A phenylalanine near the end of the target chain, flanked by a leucine and a glutamate, marked one edge of a mostly helical binding site. The target was a secreted endonuclease from Legionella, or possibly one domain of it.

Target sequence: MKRHLIISLLALIMTACAVKDKQYYQAHPEELQKALMGCPNQSPRYVSCSQLKSIALTFNELASQLQANPQKFGNKILELQQQIAQKKEQLKNNPENKQEIQDALQKKQQELTDRLIMVKLFESPAR

The starting design was a 65-residue minibinder: SKEEEAKKLMEQLQQLMQKLQEALKKMADDDDDDDDDDDIIAVKIIFNMIMPLAKLMRKLARLLR

In silico complex, binder last:
Amino acid sequence: MKRHLIISLLALIMTACAVKDKQYYQAHPEELQKALMGCPNQSPRYVSCSQLKSIALTFNELASQLQANPQKFGNKILELQQQIAQKKEQLKNNPENKQEIQDALQKKQQELTDRLIMVKLFESPAR
Amino acid sequence: SKEEEAKKLMEQLQQLMQKLQEALKKMADDDDDDDDDDDIIAVKIIFNMIMPLAKLMRKLARLLR
Repeated sequence: MKRHLIISLLALIMTACAVKDKQYYQAHPEELQKALMGCPNQSPRYVSCSQLKSIALTFNELASQLQANPQKFGNKILELQQQIAQKKEQLKNNPENKQEIQDALQKKQQELTDRLIMVKLFESPAR
Repeated sequence: SKEEEAKKLMEQLQQLMQKLQEALKKMADDDDDDDDDDDIIAVKIIFNMIMPLAKLMRKLARLLR
């Protein structure tokens, strides 16, 4: 069955590369900017202008926070990393509220990812 | 000289940050989200300031290395 797993993984990868959905634009701010130029009149095939707006609103808020207080922004990244590690440790004990902890973990991971994207966006190219 | 170019870029960066802060203040008075078309125009304007701000910061960092 190893061949069927490999074929299934390749099909999943091909579909993800061919489909530019909400998660794609969350990870690619330059493509988000291009797609927003068409809003509200035109949107990409697999996302709405409301979804693009929501992503851009999140980035606008994070940029405001980064501009206002870069040290506090960095401290929040460290807090999120620590909270993620703590929730992963809690899940090892197979707790009764496992689903609640998993949902909070996913939310914290997305919050961290968005902030790291903003830092990378403003960071100079490596050396 | 690189020092004068870096100073010029820092001034451009500060101007753009000030414009961004002013735009964010305008949006803070409007927390009514029943008109998505007006909201997306405001969000789009602000995001279009963020992208060149990031490019200026990358250019400045290259000059200062």

Nothing was measured experimentally, and all structures and binding effects were computational predictions. Each mutant was made from the running best, initially the starting design, and compared with it.

## Mutant 1: L13I

Predicted binding after L13I was far better than that of the starting design, which could not be placed reliably on the target. Binder I13, in the first helix, made no consistent target contact, so the contacts did not explain the gain. Its branching closer to the backbone may have altered packing within the binder. This mutant became the running best.

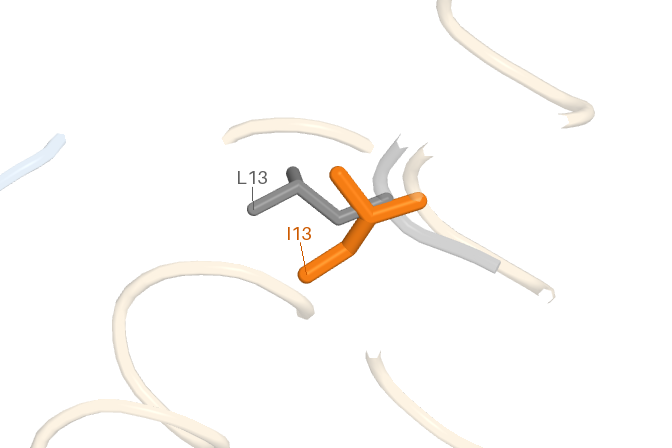
L13I is shown with the old side chain gray and the new one orange; target residues, blue in the close-ups, are too distant to appear here. Throughout, dashed lines are the polar contacts of just the one model drawn; a bond that most other predictions lack is treated as absent in the text.

## Mutant 2: A61F

A61F left the binder's modelled hold on the target looser than that of the running best. Binder A61, late in the second helix, had only grazed target S124. The phenylalanine rested against that serine, but binder R58 lost its packing with target E123, suggesting that the ring disturbed its surroundings. Alanine was retained.

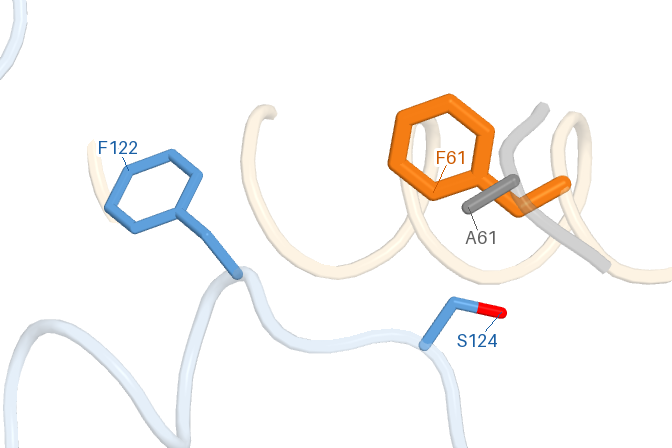
A61F is shown with target F122 and S124.

## Mutant 3: N48S

With N48S, the binder was predicted to bind far less tightly. Binder N48, in the second helix, had formed a hydrogen bond with target Q33, whereas the mutant had no dependable placement. Serine can also form hydrogen bonds but may have been too short to reach. The replacement was dropped.

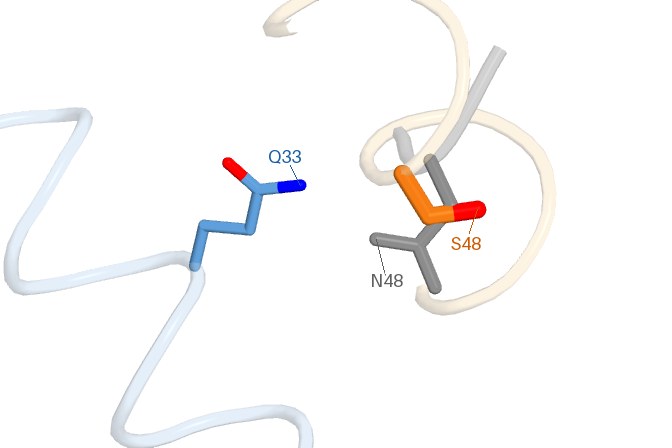
N48S is shown with target Q33.

## Mutant 4: N48H

Computed binding after N48H was far worse than that of the running best. No reliable complex emerged to show whether the bond to target Q33 survived. As both a smaller and a larger polar residue fared badly, the particular reach and geometry of the asparagine amide probably mattered. Binder N48 stayed.

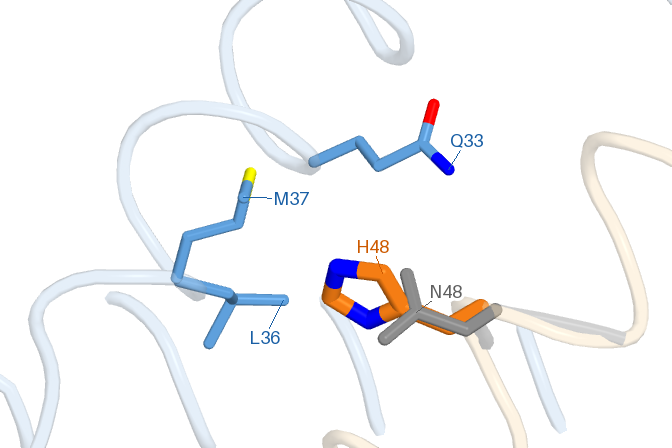
N48H is shown with target Q33, L36 and M37.

## Mutant 5: F47W

F47W left the predicted hold much looser. Binder F47 had occupied the middle of the interface, among target P29, L32, Q33, L36, A56 and F59, with its backbone hydrogen-bonded to target N60. The mutant's position on the target was uncertain, perhaps because this largely nonpolar pocket could not accommodate the larger indole ring. Phenylalanine was kept.

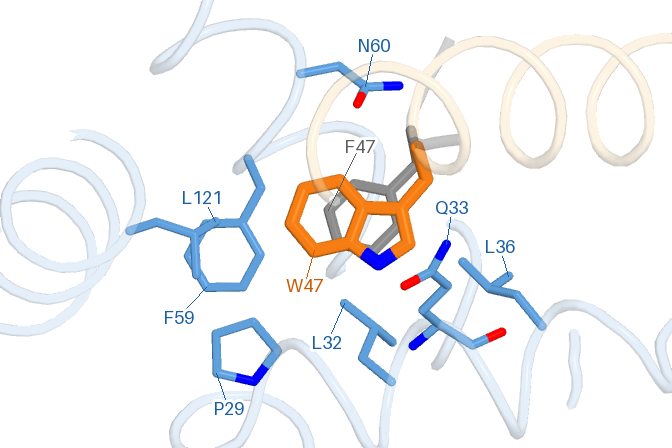
F47W is shown with target P29, L32, Q33, L36, F59, N60 and L121.

## Mutant 6: K44V

With K44V, the binder was expected to bind much less tightly. Binder K44, in the second helix, had lain against target L36 and M37 and donated hydrogen bonds to the backbone of L36 and C39. Valine kept only the packing with L36, and binder I40 lost contact with target C39 and P40. The lysine's length and terminal amine seemed to secure this end of the helix, and it was retained.

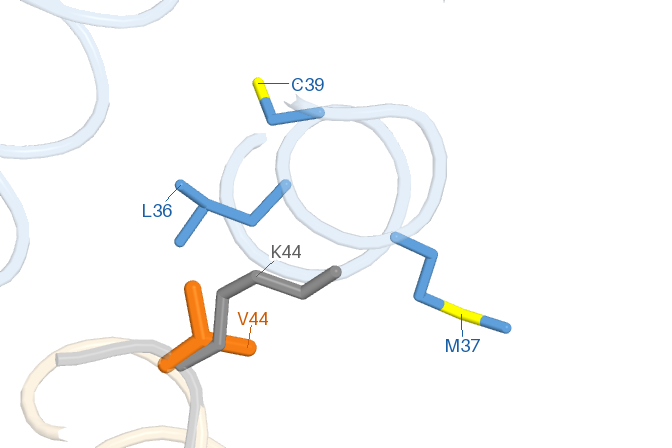
K44V is shown with target L36, M37 and C39.

## Mutant 7: N48D and A54V

Modelled binding after N48D and A54V was far worse than that of the running best. Binder N48 had bonded to target Q33, and binder A54 had fitted against target L121 and F122, but the mutant gave no trustworthy arrangement. Aspartate removed a hydrogen-bond donor and added charge, while valine added bulk at a close contact. Either could have been responsible, and neither was kept.

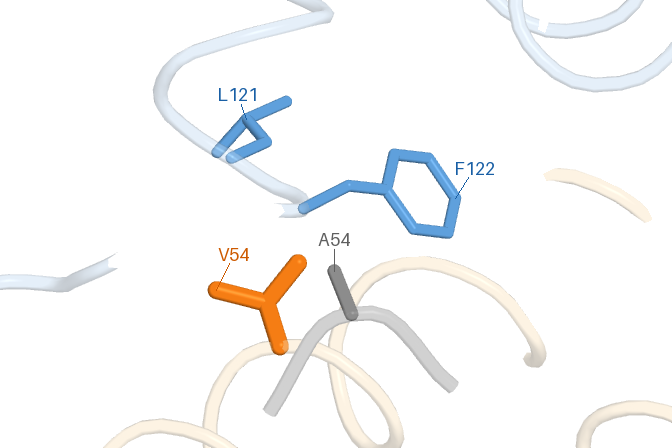
A54V is shown with target L121 and F122.

## Mutant 8: L53Y and M57I

L53Y and M57I together left the computed hold much looser. Binder L53 and M57, a helical turn apart, had both leaned on target F122. The mutant could not be positioned with confidence. A bulkier tyrosine or a less flexible isoleucine may have spoiled the fit around that ring, but their effects were not separated. Both were discarded.

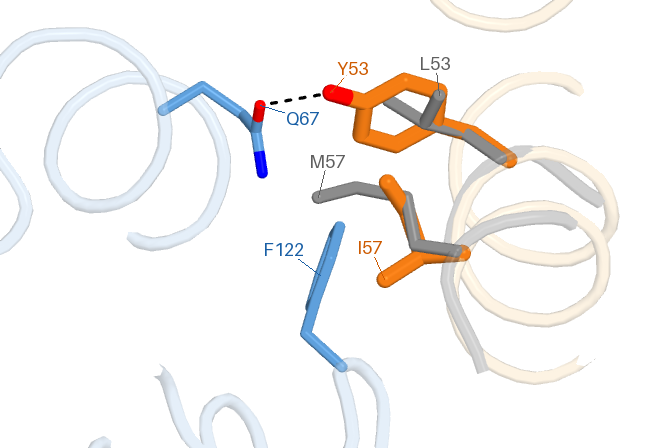
L53Y and M57I are shown with target Q67 and F122.

## Mutant 9: I40W and V43Y

With I40W and V43Y, the binder was predicted to bind far less tightly. Early in the second helix, binder I40 had contacted target C39, P40, C49 and K53. Binder V43 had met target K53, A56 and L57, with a backbone hydrogen bond to N60. The mutant had no well-defined binding mode, plausibly because aromatic rings overfilled space suited to compact side chains. The pair was dropped.

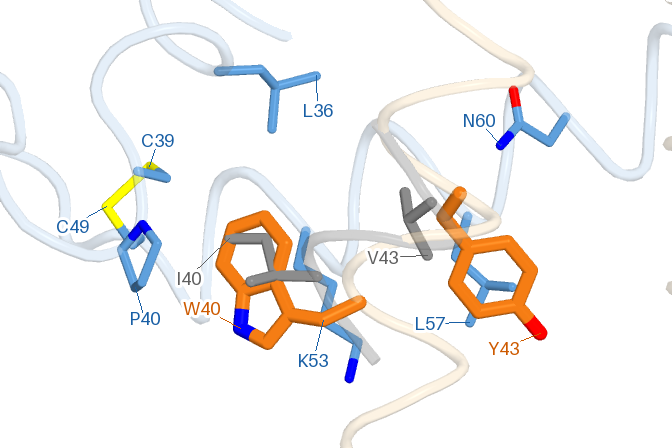
I40W and V43Y are shown with target L36, C39, P40, C49, K53, L57 and N60.

## Mutant 10: I40L

Predicted binding after I40L was on par with that of the running best. Leucine preserved the packing against target C39, P40 and K53 but no longer reached C49. The position thus appeared to tolerate a different nonpolar shape of the same size. The running best kept isoleucine.

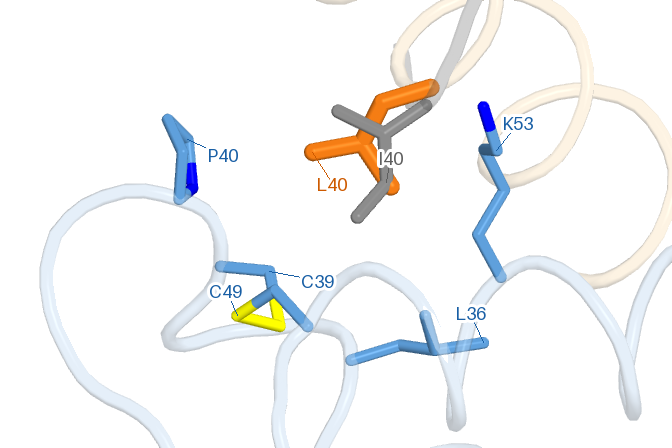
I40L is shown with target L36, C39, P40, C49 and K53.

## Mutant 11: D39E and I50V

D39E and I50V left the modelled hold much tighter. Binder D39, early in the second helix, had only brushed target K53, whereas the longer glutamate lay against it and formed a salt bridge. Binder V50 touched target N60, A63 and F122, as isoleucine had, and binder I41 gained contact with target P40. The new charge pair offered a plausible explanation, although the smaller valine might also have eased the fit, and neither replacement was tested alone. Both were carried forward in the new running best.

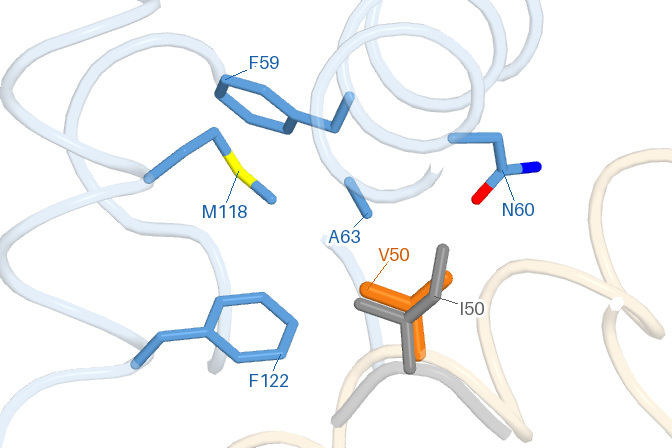
I50V is shown with target F59, N60, A63, M118 and F122.

## Mutant 12: A61G

With A61G, the binder was expected to bind about as tightly as before. Binder A61 had no persistent target contact in the new running best, and glycine made none either. The methyl group therefore seemed to contribute little to the interface. Alanine stayed.

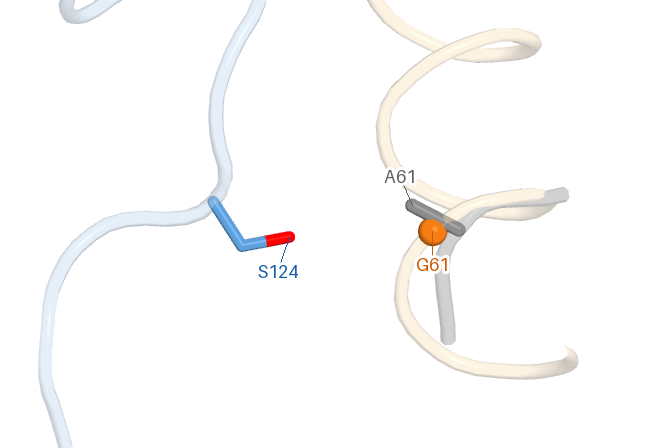
A61G is shown with target S124.

## Mutant 13: M17E

Computed binding after M17E was far worse than that of the running best. At this position in the binder's first helix, both side chains only skimmed target Q67. Farther away, binder I40 and I41 lost their packing with target P40, and binder N48 lost its hydrogen bond to target Q33. The local contact did not explain these losses, though the added charge may have unsettled the packing between the binder's helices. Methionine was retained.

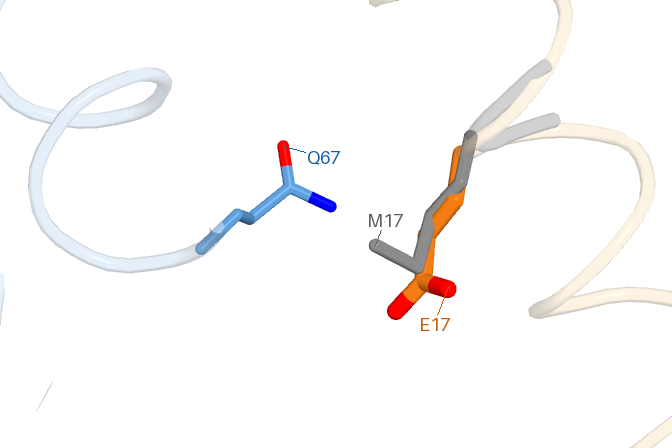
M17E is shown with target Q67.

## Mutant 14: M57K and R65Q

M57K and R65Q left the predicted hold about as it was. Like methionine, binder K57 rested against target F122, presumably through its hydrocarbon stem. It added a hydrogen bond to target Q67, which binder L53 now also contacted. At the binder's terminus, Q65 grazed target A126, where arginine had made no lasting contact. The extra interactions brought no clear net benefit, and the pair was not adopted.

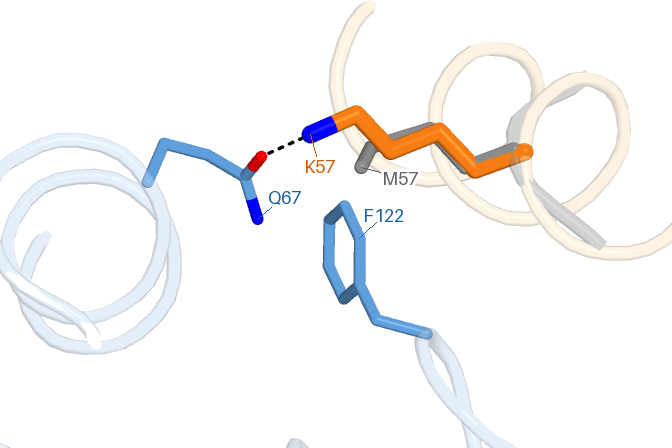
M57K is shown with target Q67 and F122.

## Mutant 15: V43L and I46S

With V43L and I46S, the binder was modelled as binding far less tightly. Binder V43 had nestled among target K53, A56 and L57, and binder I46 had lain against target N60. No reliable placement was found for the mutant. Leucine may have crowded its site, or serine may have left too little surface against N60. Neither replacement was kept.

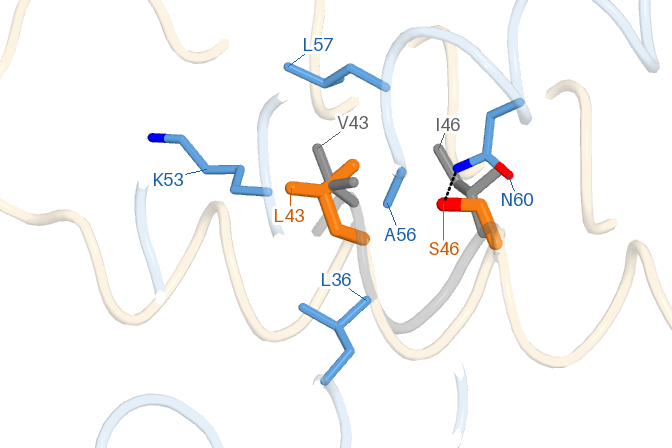
V43L and I46S are shown with target L36, K53, A56, L57 and N60.

## Mutant 16: V50F

Predicted binding after V50F was far worse than that of the running best. Phenylalanine retained valine's contacts with target N60, A63 and F122 and added S64, but binder I40 and I41 lost their packing with target P40. A ring in the middle of the helix may have levered its early turns away in a manner that valine did not. Binder V50 stayed.

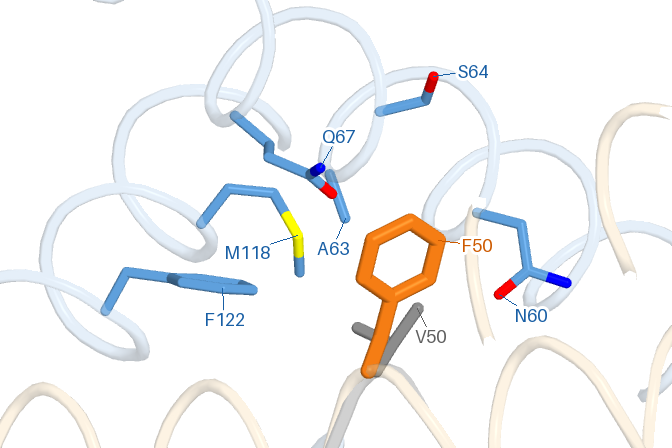
V50F is shown with target N60, A63, S64, Q67, M118 and F122.

## Mutant 17: R65N

R65N left the computed hold essentially unchanged. Neither arginine nor asparagine made a sustained target contact from the binder's terminal loop, consistent with a position outside the main interface. The replacement was not adopted.

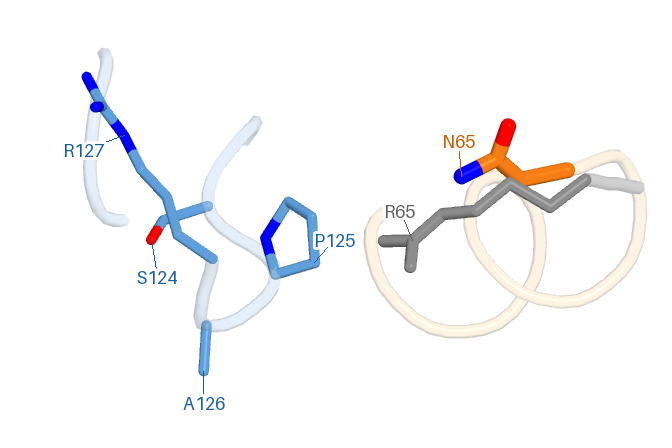
R65N is shown with target S124, P125, A126 and R127.

## Overall best and target preferences

The overall best was mutant 11, which carried L13I, D39E and I50V. It had a confidently modelled interface and was predicted to bind far better than the starting design.

Final sequence: SKEEEAKKLMEQIQQLMQKLQEALKKMADDDDDDDDDDEIIAVKIIFNMVMPLAKLMRKLARLLR

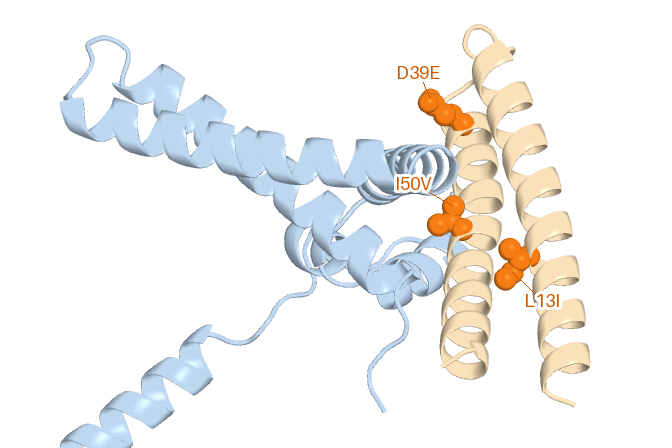
The final complex is shown with the target pale blue, the binder pale orange, and the side chains changed by L13I, D39E and I50V as orange spheres.

The predictions favored an interface carried by the binder's second helix and centered on F47, in the pocket lined by target L32, L36 and F59. Around it they favored compact nonpolar binder residues: isoleucine or leucine at 40, valine at 43 and 50, and isoleucine at 46. Binder M51, L53, A54, M57 and R58 covered the patch at target L121 and F122, with lysine tolerated at 57. The preferred polar residues were binder K44 reaching the target backbone near C39, binder N48 bonding to target Q33, and binder E39 pairing with target K53. Evidence for binder positions 39, 43, 46, 53, 54 and 57, and for valine over isoleucine at 50, came only from paired replacements, while 51 and 58 were never varied.

In the binder's first helix, the predictions favored isoleucine over leucine at 13 and methionine over glutamate at 17, despite little direct target contact. In the second, they argued against replacing K44 or N48, and against larger aromatic side chains, since every mutant that introduced one was predicted to bind worse.